The target is a bacterial HIT domain-containing protein.

Target sequence: MASIFSRIIQGELPCEKIDETDNEICFLDISPFTEGHTLVIPKREVARFEELPETEALSLMQTLQRLAKAVCKAYGGSDYNIQLNNGPDAGQEVPHVHFHIIPRPDGLRVPKLGKYADGQMAEVGARIRACLDS

Starting minibinder: QLPPLSDEDLEAIVEEARRRLREEGLAGARRFFNRVQDRYNDSGRPLTREEYNRILDRFEEELGLSDDDLQSVN

Predicted structure:
């Protein structure tokens, strides 16, 4: 059975998409830790990072950096976390590689946002997309 | 809405996190704490920053869990 991320990639489930390349899709987490919490996901459905083909891992890192720059710019040049949970014992709940970018403009001691208010997710998405400039 | 975090609520949270840490490791404790936060958010009364810090202080002091340990996503 395809992961929920693969279903999003295939257009079967909605998301607030930030960007998409031949190899990656990037969208907002629907249960954000902080505003702007973004996922960067390879289109290949593999659960473990070390199982990605080398060229796709390199592509993923390039896209991750580009998204991190956009998220960082959207939040005033703030610090941020980049996290990967590789495998269930590390906390991976969807068995599909996904990097998190979590803005930290107020540091680590901020309670989980949990969900966006009505209209907020679309506004956040637009804000980050505007910072993707080439 | 859930009521403000009481001392009794805090003790219960610490004890459950301790059990999850022992039985399921860091990932289990992390999942439990994420659920606590989700419960407060879903009630319409999120934990205040002060309440959140009280939990984190107890987790560090009694369980050895750092801020990084507890801020990880799933």
């Amino acid at each position: 059975m395809a992961s929920i991320f693969s279903r999003i990639i295939q257009g079967e489930l909605p998301c607030e998409k930030i960007d998409e390349t031949d190899n990656e899709i990037c969208f907002l987490d629907i249960s954000p830790f902080t505003e702007g919490h973004t996922l960067v996901i390879p289109k290949r459905e593999v659960a473990r990072f070390e199982e990605l083909p080398e060229t796709e891992a390199l592509s993923l890192m390039q896209t991750l950096q580009r998204l991190a720059k956009a998220v960082c710019k959207a939040y005033g040049g703030s610090d941020y976390n980049i996290q990967l949970n590789n495998g269930p014992d590390a906390g991976q709940e969807v068995p599909h590689v996904h990097f998190h970018i979590i803005p930290r403009p107020d540091g680590l001691r901020v309670p989980k946002l949990g969900k966006y208010a009505d209209g907020q997710m679309a506004e956040v998405g637009a804000r980050i997309r505007a910072c993707l400039d080439s | 809405q859930l009521p403000p975090l009481s001392d009794e609520d805090l003790e219960a949270i610490v004890e459950e996190a301790r059990r999850r840490l022992r039985e399921e490791g860091l990932a289990g404790a992390r999942r439990f704490f994420n659920r606590v936060q989700d419960r407060y958010n879903d009630s319409g009364r999120p934990l205040t920053r002060e309440e959140y810090n009280r939990i984190l202080d107890r987790f560090e002091e009694e369980l050895g869990l750092s801020d990084d340990d507890l801020q990880s996503v799933n």

All structures and outcomes below are computed predictions, and none has been verified by measurement.

## Round 1: Q37D, R49T

Q37D with R49T — predicted call: worse. In the starting binder, Q37 on helix 2 lies against target K112 and hydrogen-bonds to its backbone, while R49 on helix 3 bonds to the backbone of target D106 and R109. The variant cannot be placed reliably on the target. Both new side chains may be too short to keep those bonds, but their effects are not separated. The starting design remains the incumbent.

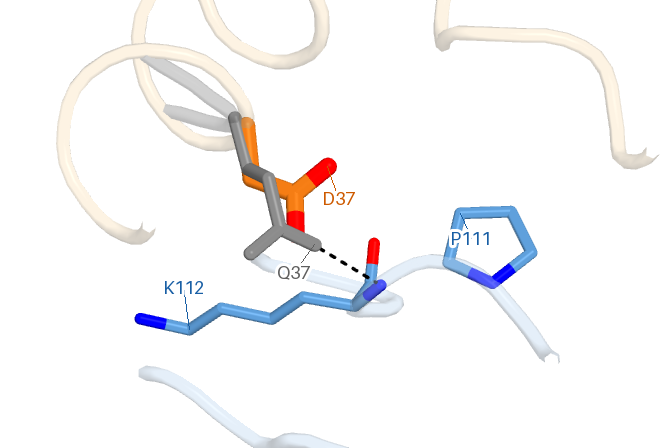
Q37D near target P111 and K112, with the old side chain gray, the new one orange and target residues blue. The close-ups each come from a single predicted structure, whose polar contacts are dashed; the text goes by what most predictions agree on, which may be fewer bonds.

## Round 2: D38R, N41W, D67I

Given D38R, N41W and D67I, predicted binding drops. On the incumbent's helix 2, D38 forms a salt bridge with target K112, and N41 bonds to the backbone of target K112 and L113. D67, in the binder's C-terminal loop, pairs with target R109. No trustworthy complex emerges for the variant. Removing two acids that face basic residues is a plausible cause, as is the bulk of tryptophan.

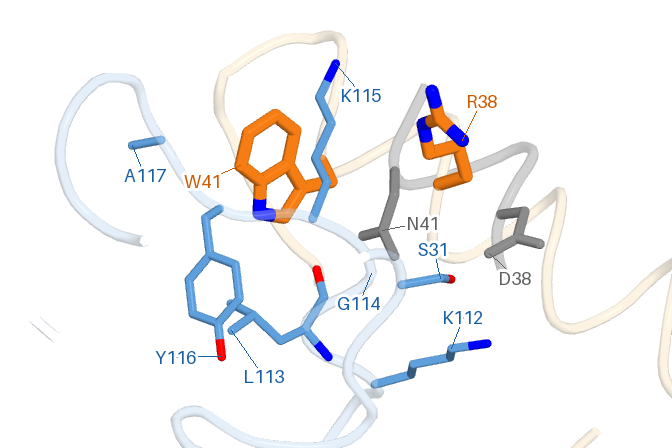
N41W and D38R beside target S31 and the stretch from K112 to A117.

## Round 3: N34G, D67K

With N34G and D67K, the binder is expected to grip the target less well. Binder N34 only grazes target F33, whereas D67 rests on target L108 and R109 and pairs with the arginine. The new binding geometry is uncertain. Lysine probably turns an attraction into a repulsion, and glycine may also loosen helix 2.

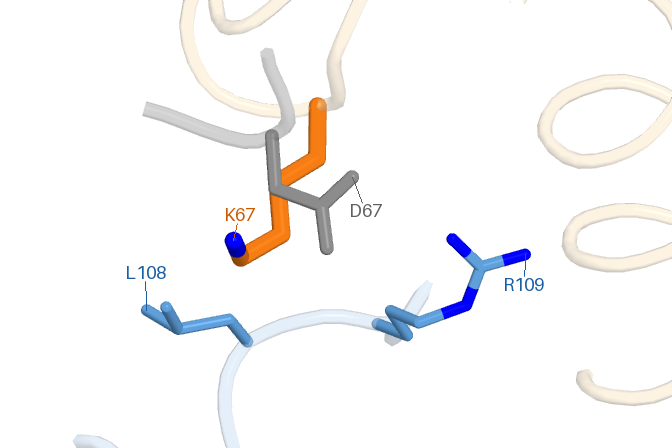
D67K beside target L108 and R109.

## Round 4: N53S, L56F

Applied together, N53S and L56F are predicted to harm binding. Both sit on helix 3 facing target R109, which N53 brushes and L56 packs against. The model finds no dependable arrangement for the variant. A phenyl ring may fit poorly where leucine sits, though the serine could also contribute.

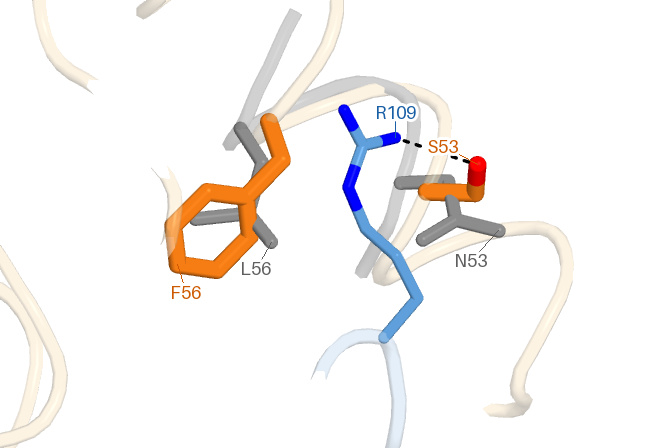
L56F and N53S around target R109.

## Round 5: D68P, S72E

The D68P, S72E variant comes out at roughly equal predicted affinity. In the binder's loop, P68 gives up a faint contact with target L108. E72 loses the serine's hydrogen bond to target Q83 and puts a negative charge near target E93.

Elsewhere, binder Q37, D38 and N41 lose contacts with target K112, while D42 gains a salt bridge to target K115 and R49 picks up target L108 and V110. These shifts may offset each other. Neither mutation is kept.

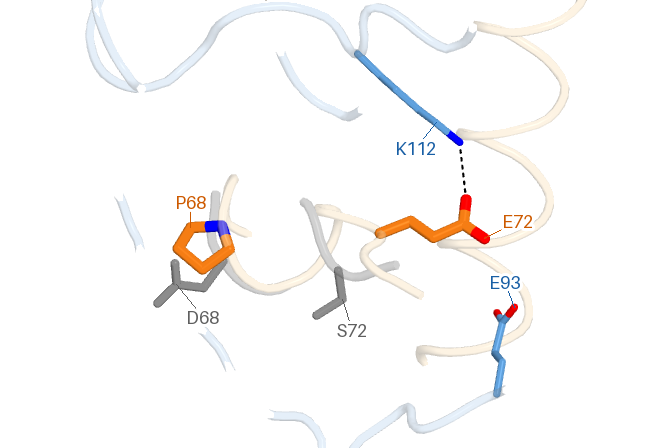
S72E and D68P with target E93 and K112, the old binder superposed on the new pose.

## Round 6: T48Q

With T48Q introduced, computed affinity holds steady. This loop position just before helix 3 only skims target P111 with either side chain, so the longer amide appears to find nothing useful. The starting design is still the incumbent.

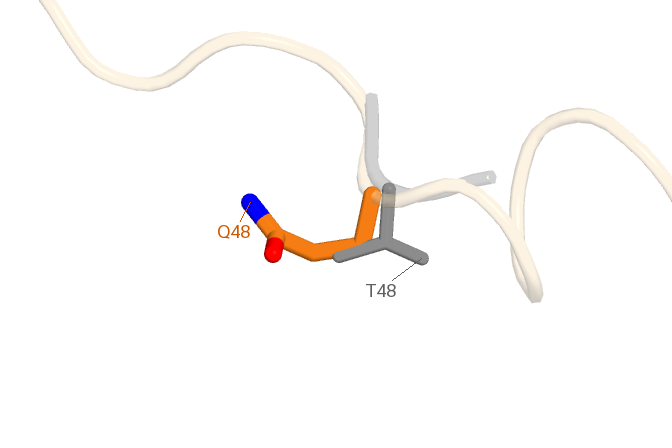
T48Q, with no target residue near enough to draw.

## Round 7: Q71I

Q71I — predicted call: better. In the binder's loop, Q71 hydrogen-bonds to target R104 and the backbone of target L108, and also leans on L108. Isoleucine keeps only the packing. Binder E60 also loses its salt bridge to target R109, and D67 its contact with target L108.

These losses do not explain a gain. One possibility is that a branched hydrocarbon suits the neighboring leucine better than an amide that must shed water to bind. Q71I enters the incumbent.

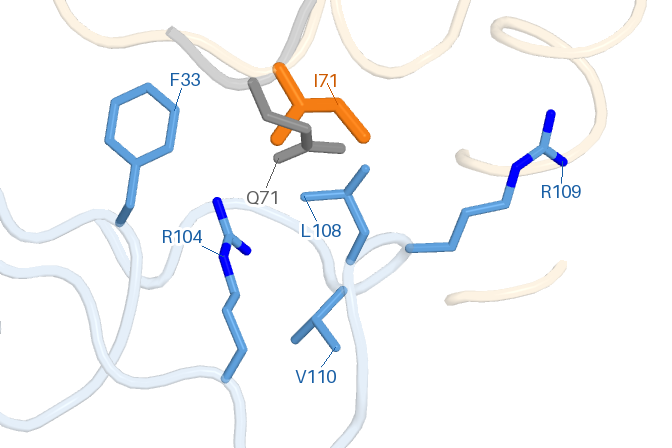
Q71I among target F33, R104, L108, R109 and V110.

## Round 8: D67N

Given D67N, modelled binding drops. The loop aspartate packs against target R109 and forms a salt bridge with it, while asparagine offers only a hydrogen bond. New contacts from binder N53 to target R109 and from binder V73 to target H37 do not compensate. Since the two side chains are nearly the same size, charge is probably what matters, consistent with rounds 2 and 3.

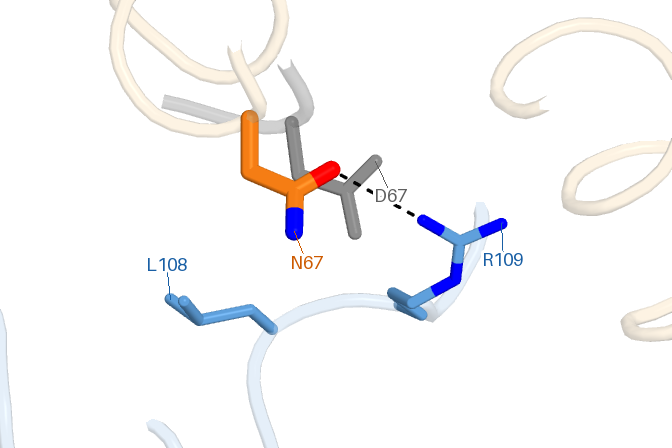
D67N next to target L108 and R109.

## Round 9: R49E

With R49E, the binder's predicted grip is weaker. In this incumbent, R49 makes only glancing contact with target D106, R109, V110 and P111. Glutamate retains just the touch on P111, while binder V73 gains packing against target H37. The contacts explain little, though an acid near target D106 may be unfavorable.

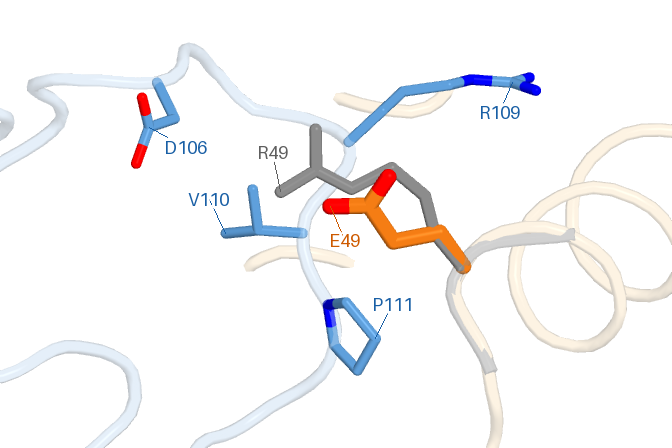
R49E facing target D106, R109, V110 and P111.

## Round 10: D57Y

Applied to the incumbent, D57Y is predicted to be detrimental. D57 on helix 3 forms a salt bridge with target R109, which a neutral aromatic ring cannot replace. The variant has no well-defined bound position. The likely reading is that R109 favors an acid here as well as at binder position 67.

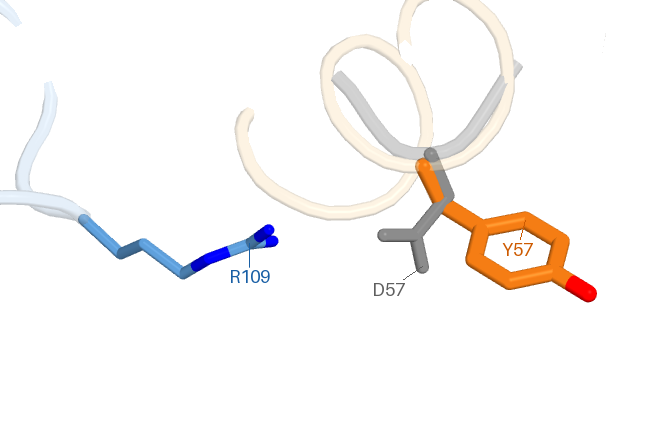
D57Y next to target R109.

## Round 11: R31E, D57E

The R31E, D57E variant shows a predicted affinity loss. R31 on helix 2 lightly touches target P88 and E93, and E31 has no lasting contact. E57 keeps its charge but only grazes target R109, losing the salt bridge. This suggests that side-chain length matters at 57, although the charge reversal at 31 may share the cost.

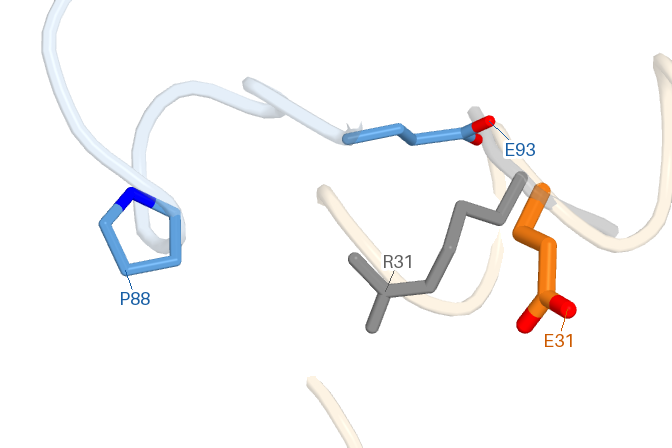
R31E near target P88 and E93.

## Round 12: A27S, L47Y

With A27S and L47Y introduced, computed affinity falls. A27 on helix 2 brushes target P88, D89 and G91, and serine adds only a slight touch on target A90. Binder loop position 47 skims target P111 before and after, and V73 gains packing on target H37. Nothing in these contacts accounts for the decline.

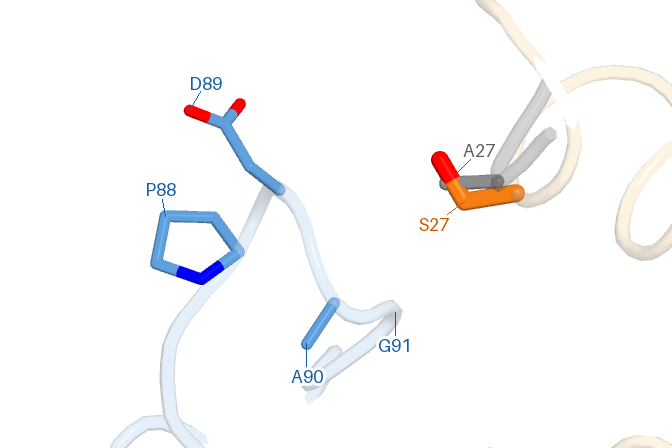
A27S beside target P88, D89, A90 and G91.

## Round 13: R30F

R30F — predicted call: much worse. R30 on helix 2 has only marginal contact with target A90 in the incumbent, though it bonds to that residue's backbone in the starting design. The variant cannot be positioned with confidence. So light a contact does not explain so large a loss, but the site may need a flexible, polar side chain. The incumbent still carries only Q71I.

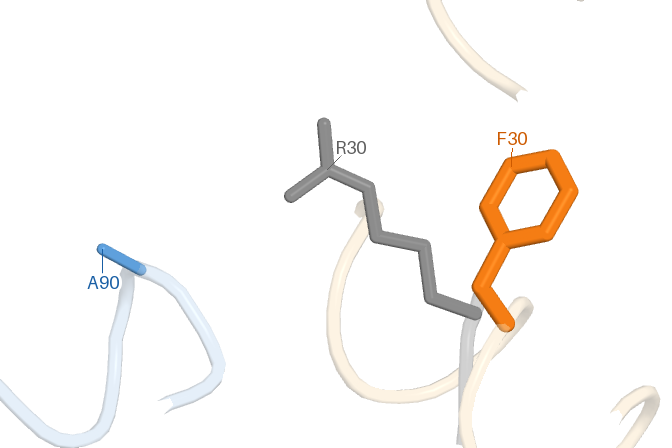
R30F near target A90.

## Round 14: F32Y, F59L

Given F32Y and F59L, predicted binding rises. Neither position 32 on helix 2 nor position 59 on helix 3 holds a stable contact with the target, before or after. Any benefit is presumably indirect, perhaps through how the binder's helices settle together, and cannot be assigned to either mutation. Both join the incumbent.

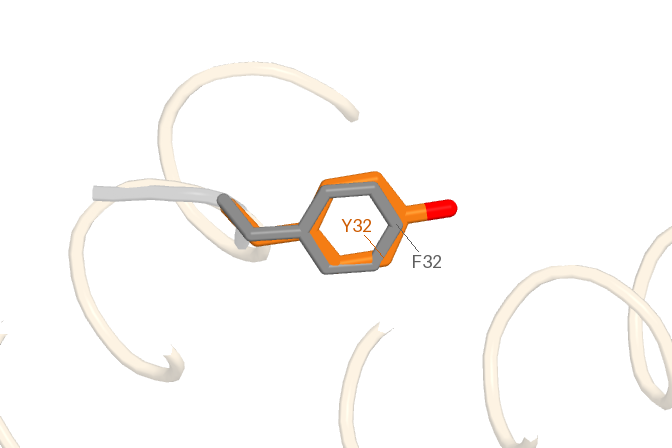
F32Y, with no target residue within drawing range.

## Round 15: R49K

With R49K, the binder is expected to grip about as well as before. R49 lightly contacts target D106, R109, V110 and P111, and lysine still brushes R109 and P111. Set against R49E, this suggests that keeping the positive charge is enough while the position is only loosely engaged. The incumbent retains arginine.

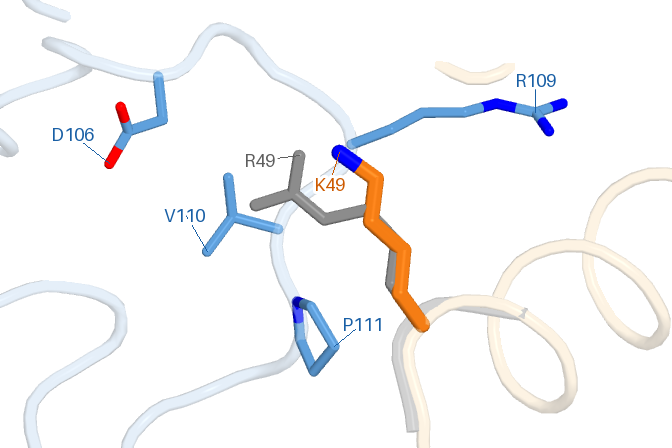
R49K near target D106, R109, V110 and P111.

## Round 16: Q37W

Applied to the incumbent, Q37W is predicted to be strongly detrimental. Tryptophan still lies against target K112 but loses the glutamine's hydrogen bond to its backbone. Binder Y52 also loses its bond to the target V110 backbone, I71 its packing on target R109, and N74 its backbone bond to target N85.

New contacts from binder R49 to target D106 and P111, and from binder E60 to target R109, fall short of compensating. Such widespread changes suggest that the large ring shifts how the whole binder sits.

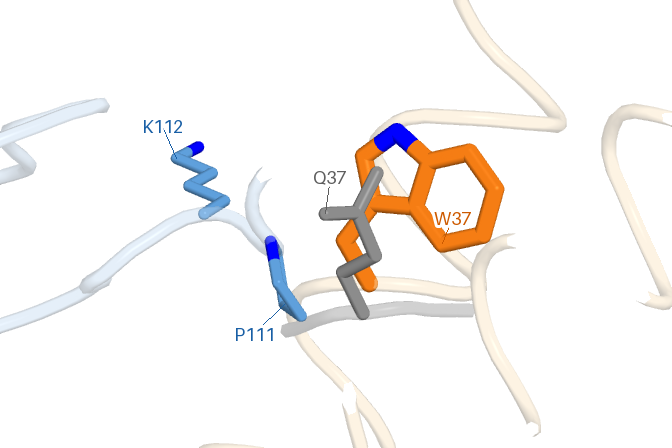
Q37W beside target P111 and K112.

## Round 17: N34D, E61R, S72Y

The N34D, E61R, S72Y variant shows a predicted affinity gain. On helix 2, D34 exchanges a faint touch on target F33 for a salt bridge with target K112. In the loop, Y72 gives up the serine's bond to target Q83, but packs against target Q83 and N85 and hydrogen-bonds to N85 and the target A90 backbone. Position 61 on helix 3 has no persistent contact either way.

Binder V73 gains packing on target I102, while N74 loses its bond to target N85 and its packing on target E93. D34 and Y72 are plausible contributors, but neither is tested alone. All three mutations carry forward.

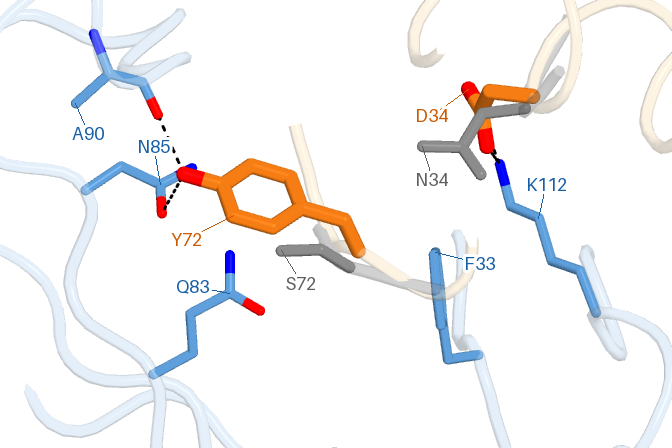
S72Y and N34D with target F33, Q83, N85, A90 and K112.

## Round 18: R49K, N74S

With R49K and N74S introduced, modelled affinity falls sharply. In the current incumbent, R49 hydrogen-bonds to the backbone of target D106 and R109, whereas lysine only grazes target R109 and P111. The binder's terminal residue 74 skims target N85, G91 and E93 in both forms.

R49K is neutral in round 15, where those bonds are absent. Either arginine's branched, multi-donor tip matters more in this incumbent, or N74S has a cost that its contacts do not reveal. Neither mutation is kept.

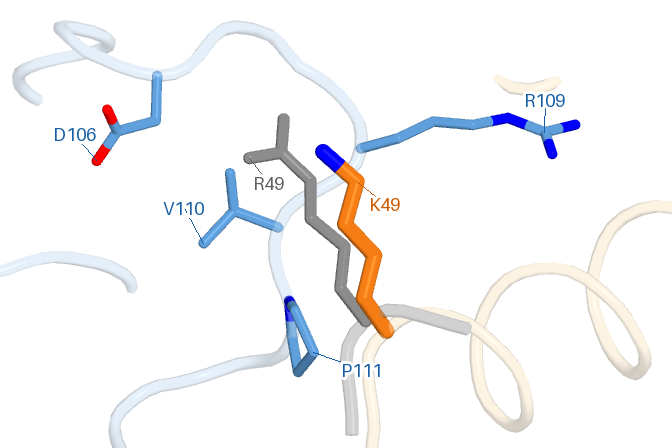
R49K alongside target D106, R109, V110 and P111.

## Round 19: N41S, I71F, Y72F

N41S with I71F and Y72F — predicted call: much worse. S41 keeps the bond to the target L113 backbone but loses the one to target K112. F71 leaves target L108 and R109 for target F33 and I102. F72, lacking the hydroxyl, loses the tyrosine's hydrogen bonds and packing, and merely brushes target F33 and G91.

Binder V73 and Y52 lose their bonds to target Q83 and V110 respectively, although R49 gains contact with target V110 and N53 with target R109. The loop appears to be reseated, but no single mutation can be blamed. The incumbent stands.

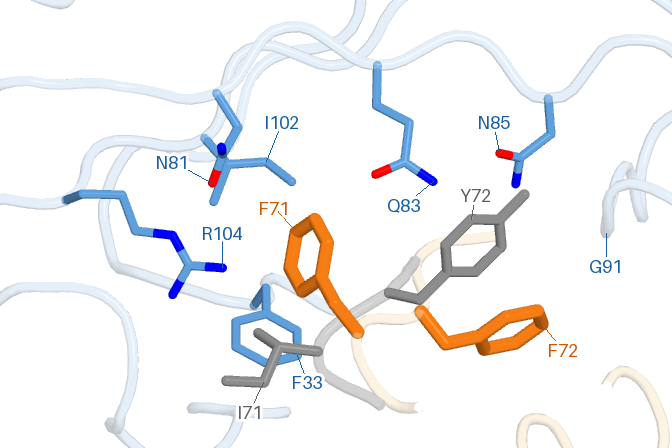
I71F and Y72F among target F33, Q83, N85, G91, I102 and R104.

## The resulting design

The best design overall is the incumbent from round 17: QLPPLSDEDLEAIVEEARRRLREEGLAGARRYFDRVQDRYNDSGRPLTREEYNRILDRLERELGLSDDDLIYVN

It carries F32Y, N34D, F59L, E61R, Q71I and S72Y. It is predicted to bind far better than the starting design, and its interface is modelled with confidence.

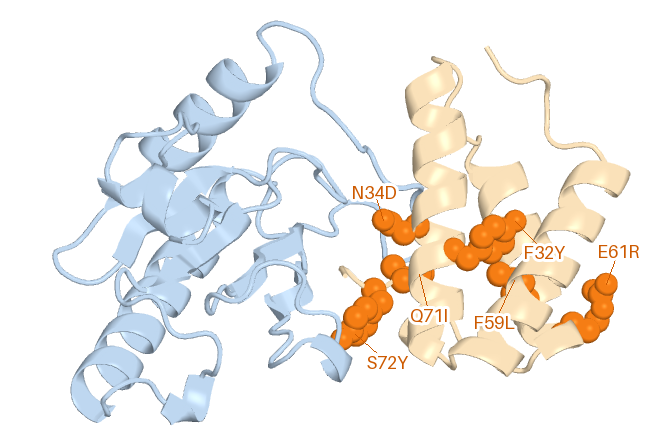
The final complex, with the target pale blue, the binder pale orange and side chains that differ from the start as orange spheres.

## What the predictions favor

The predictions favor short acids facing the target's basic residues: binder D34 and D38 at target K112, and binder D57 and D67 at target R109. The evidence is cleanest at 67, where even asparagine does worse. They also favor side chains that bond to the target's backbone, namely binder Q37 and N41 along target K112 and L113, and binder R49 at target D106 and R109. Binder Y52 and L56 supply packing around target R109, with the tyrosine extending to V110 and P111.

In the binder's C-terminal loop, the favored arrangement is a branched hydrophobe at 71 against target L108, and a tyrosine at 72 that can both pack and hydrogen-bond near target Q83, N85 and A90. Binder V73, never varied here, nestles among target F33, H37, H100 and I102 while its backbone bonds to target Q83 and N85. Changes away from the interface can also help, as the pair at binder 32 and 59 suggests.

The predictions argue against losing the binder's acids at 57 and 67, reversing the charge at 49, or placing large aromatic rings at 30 and 37. Even conservative swaps deserve caution where the existing side chain holds a hydrogen bond or salt bridge.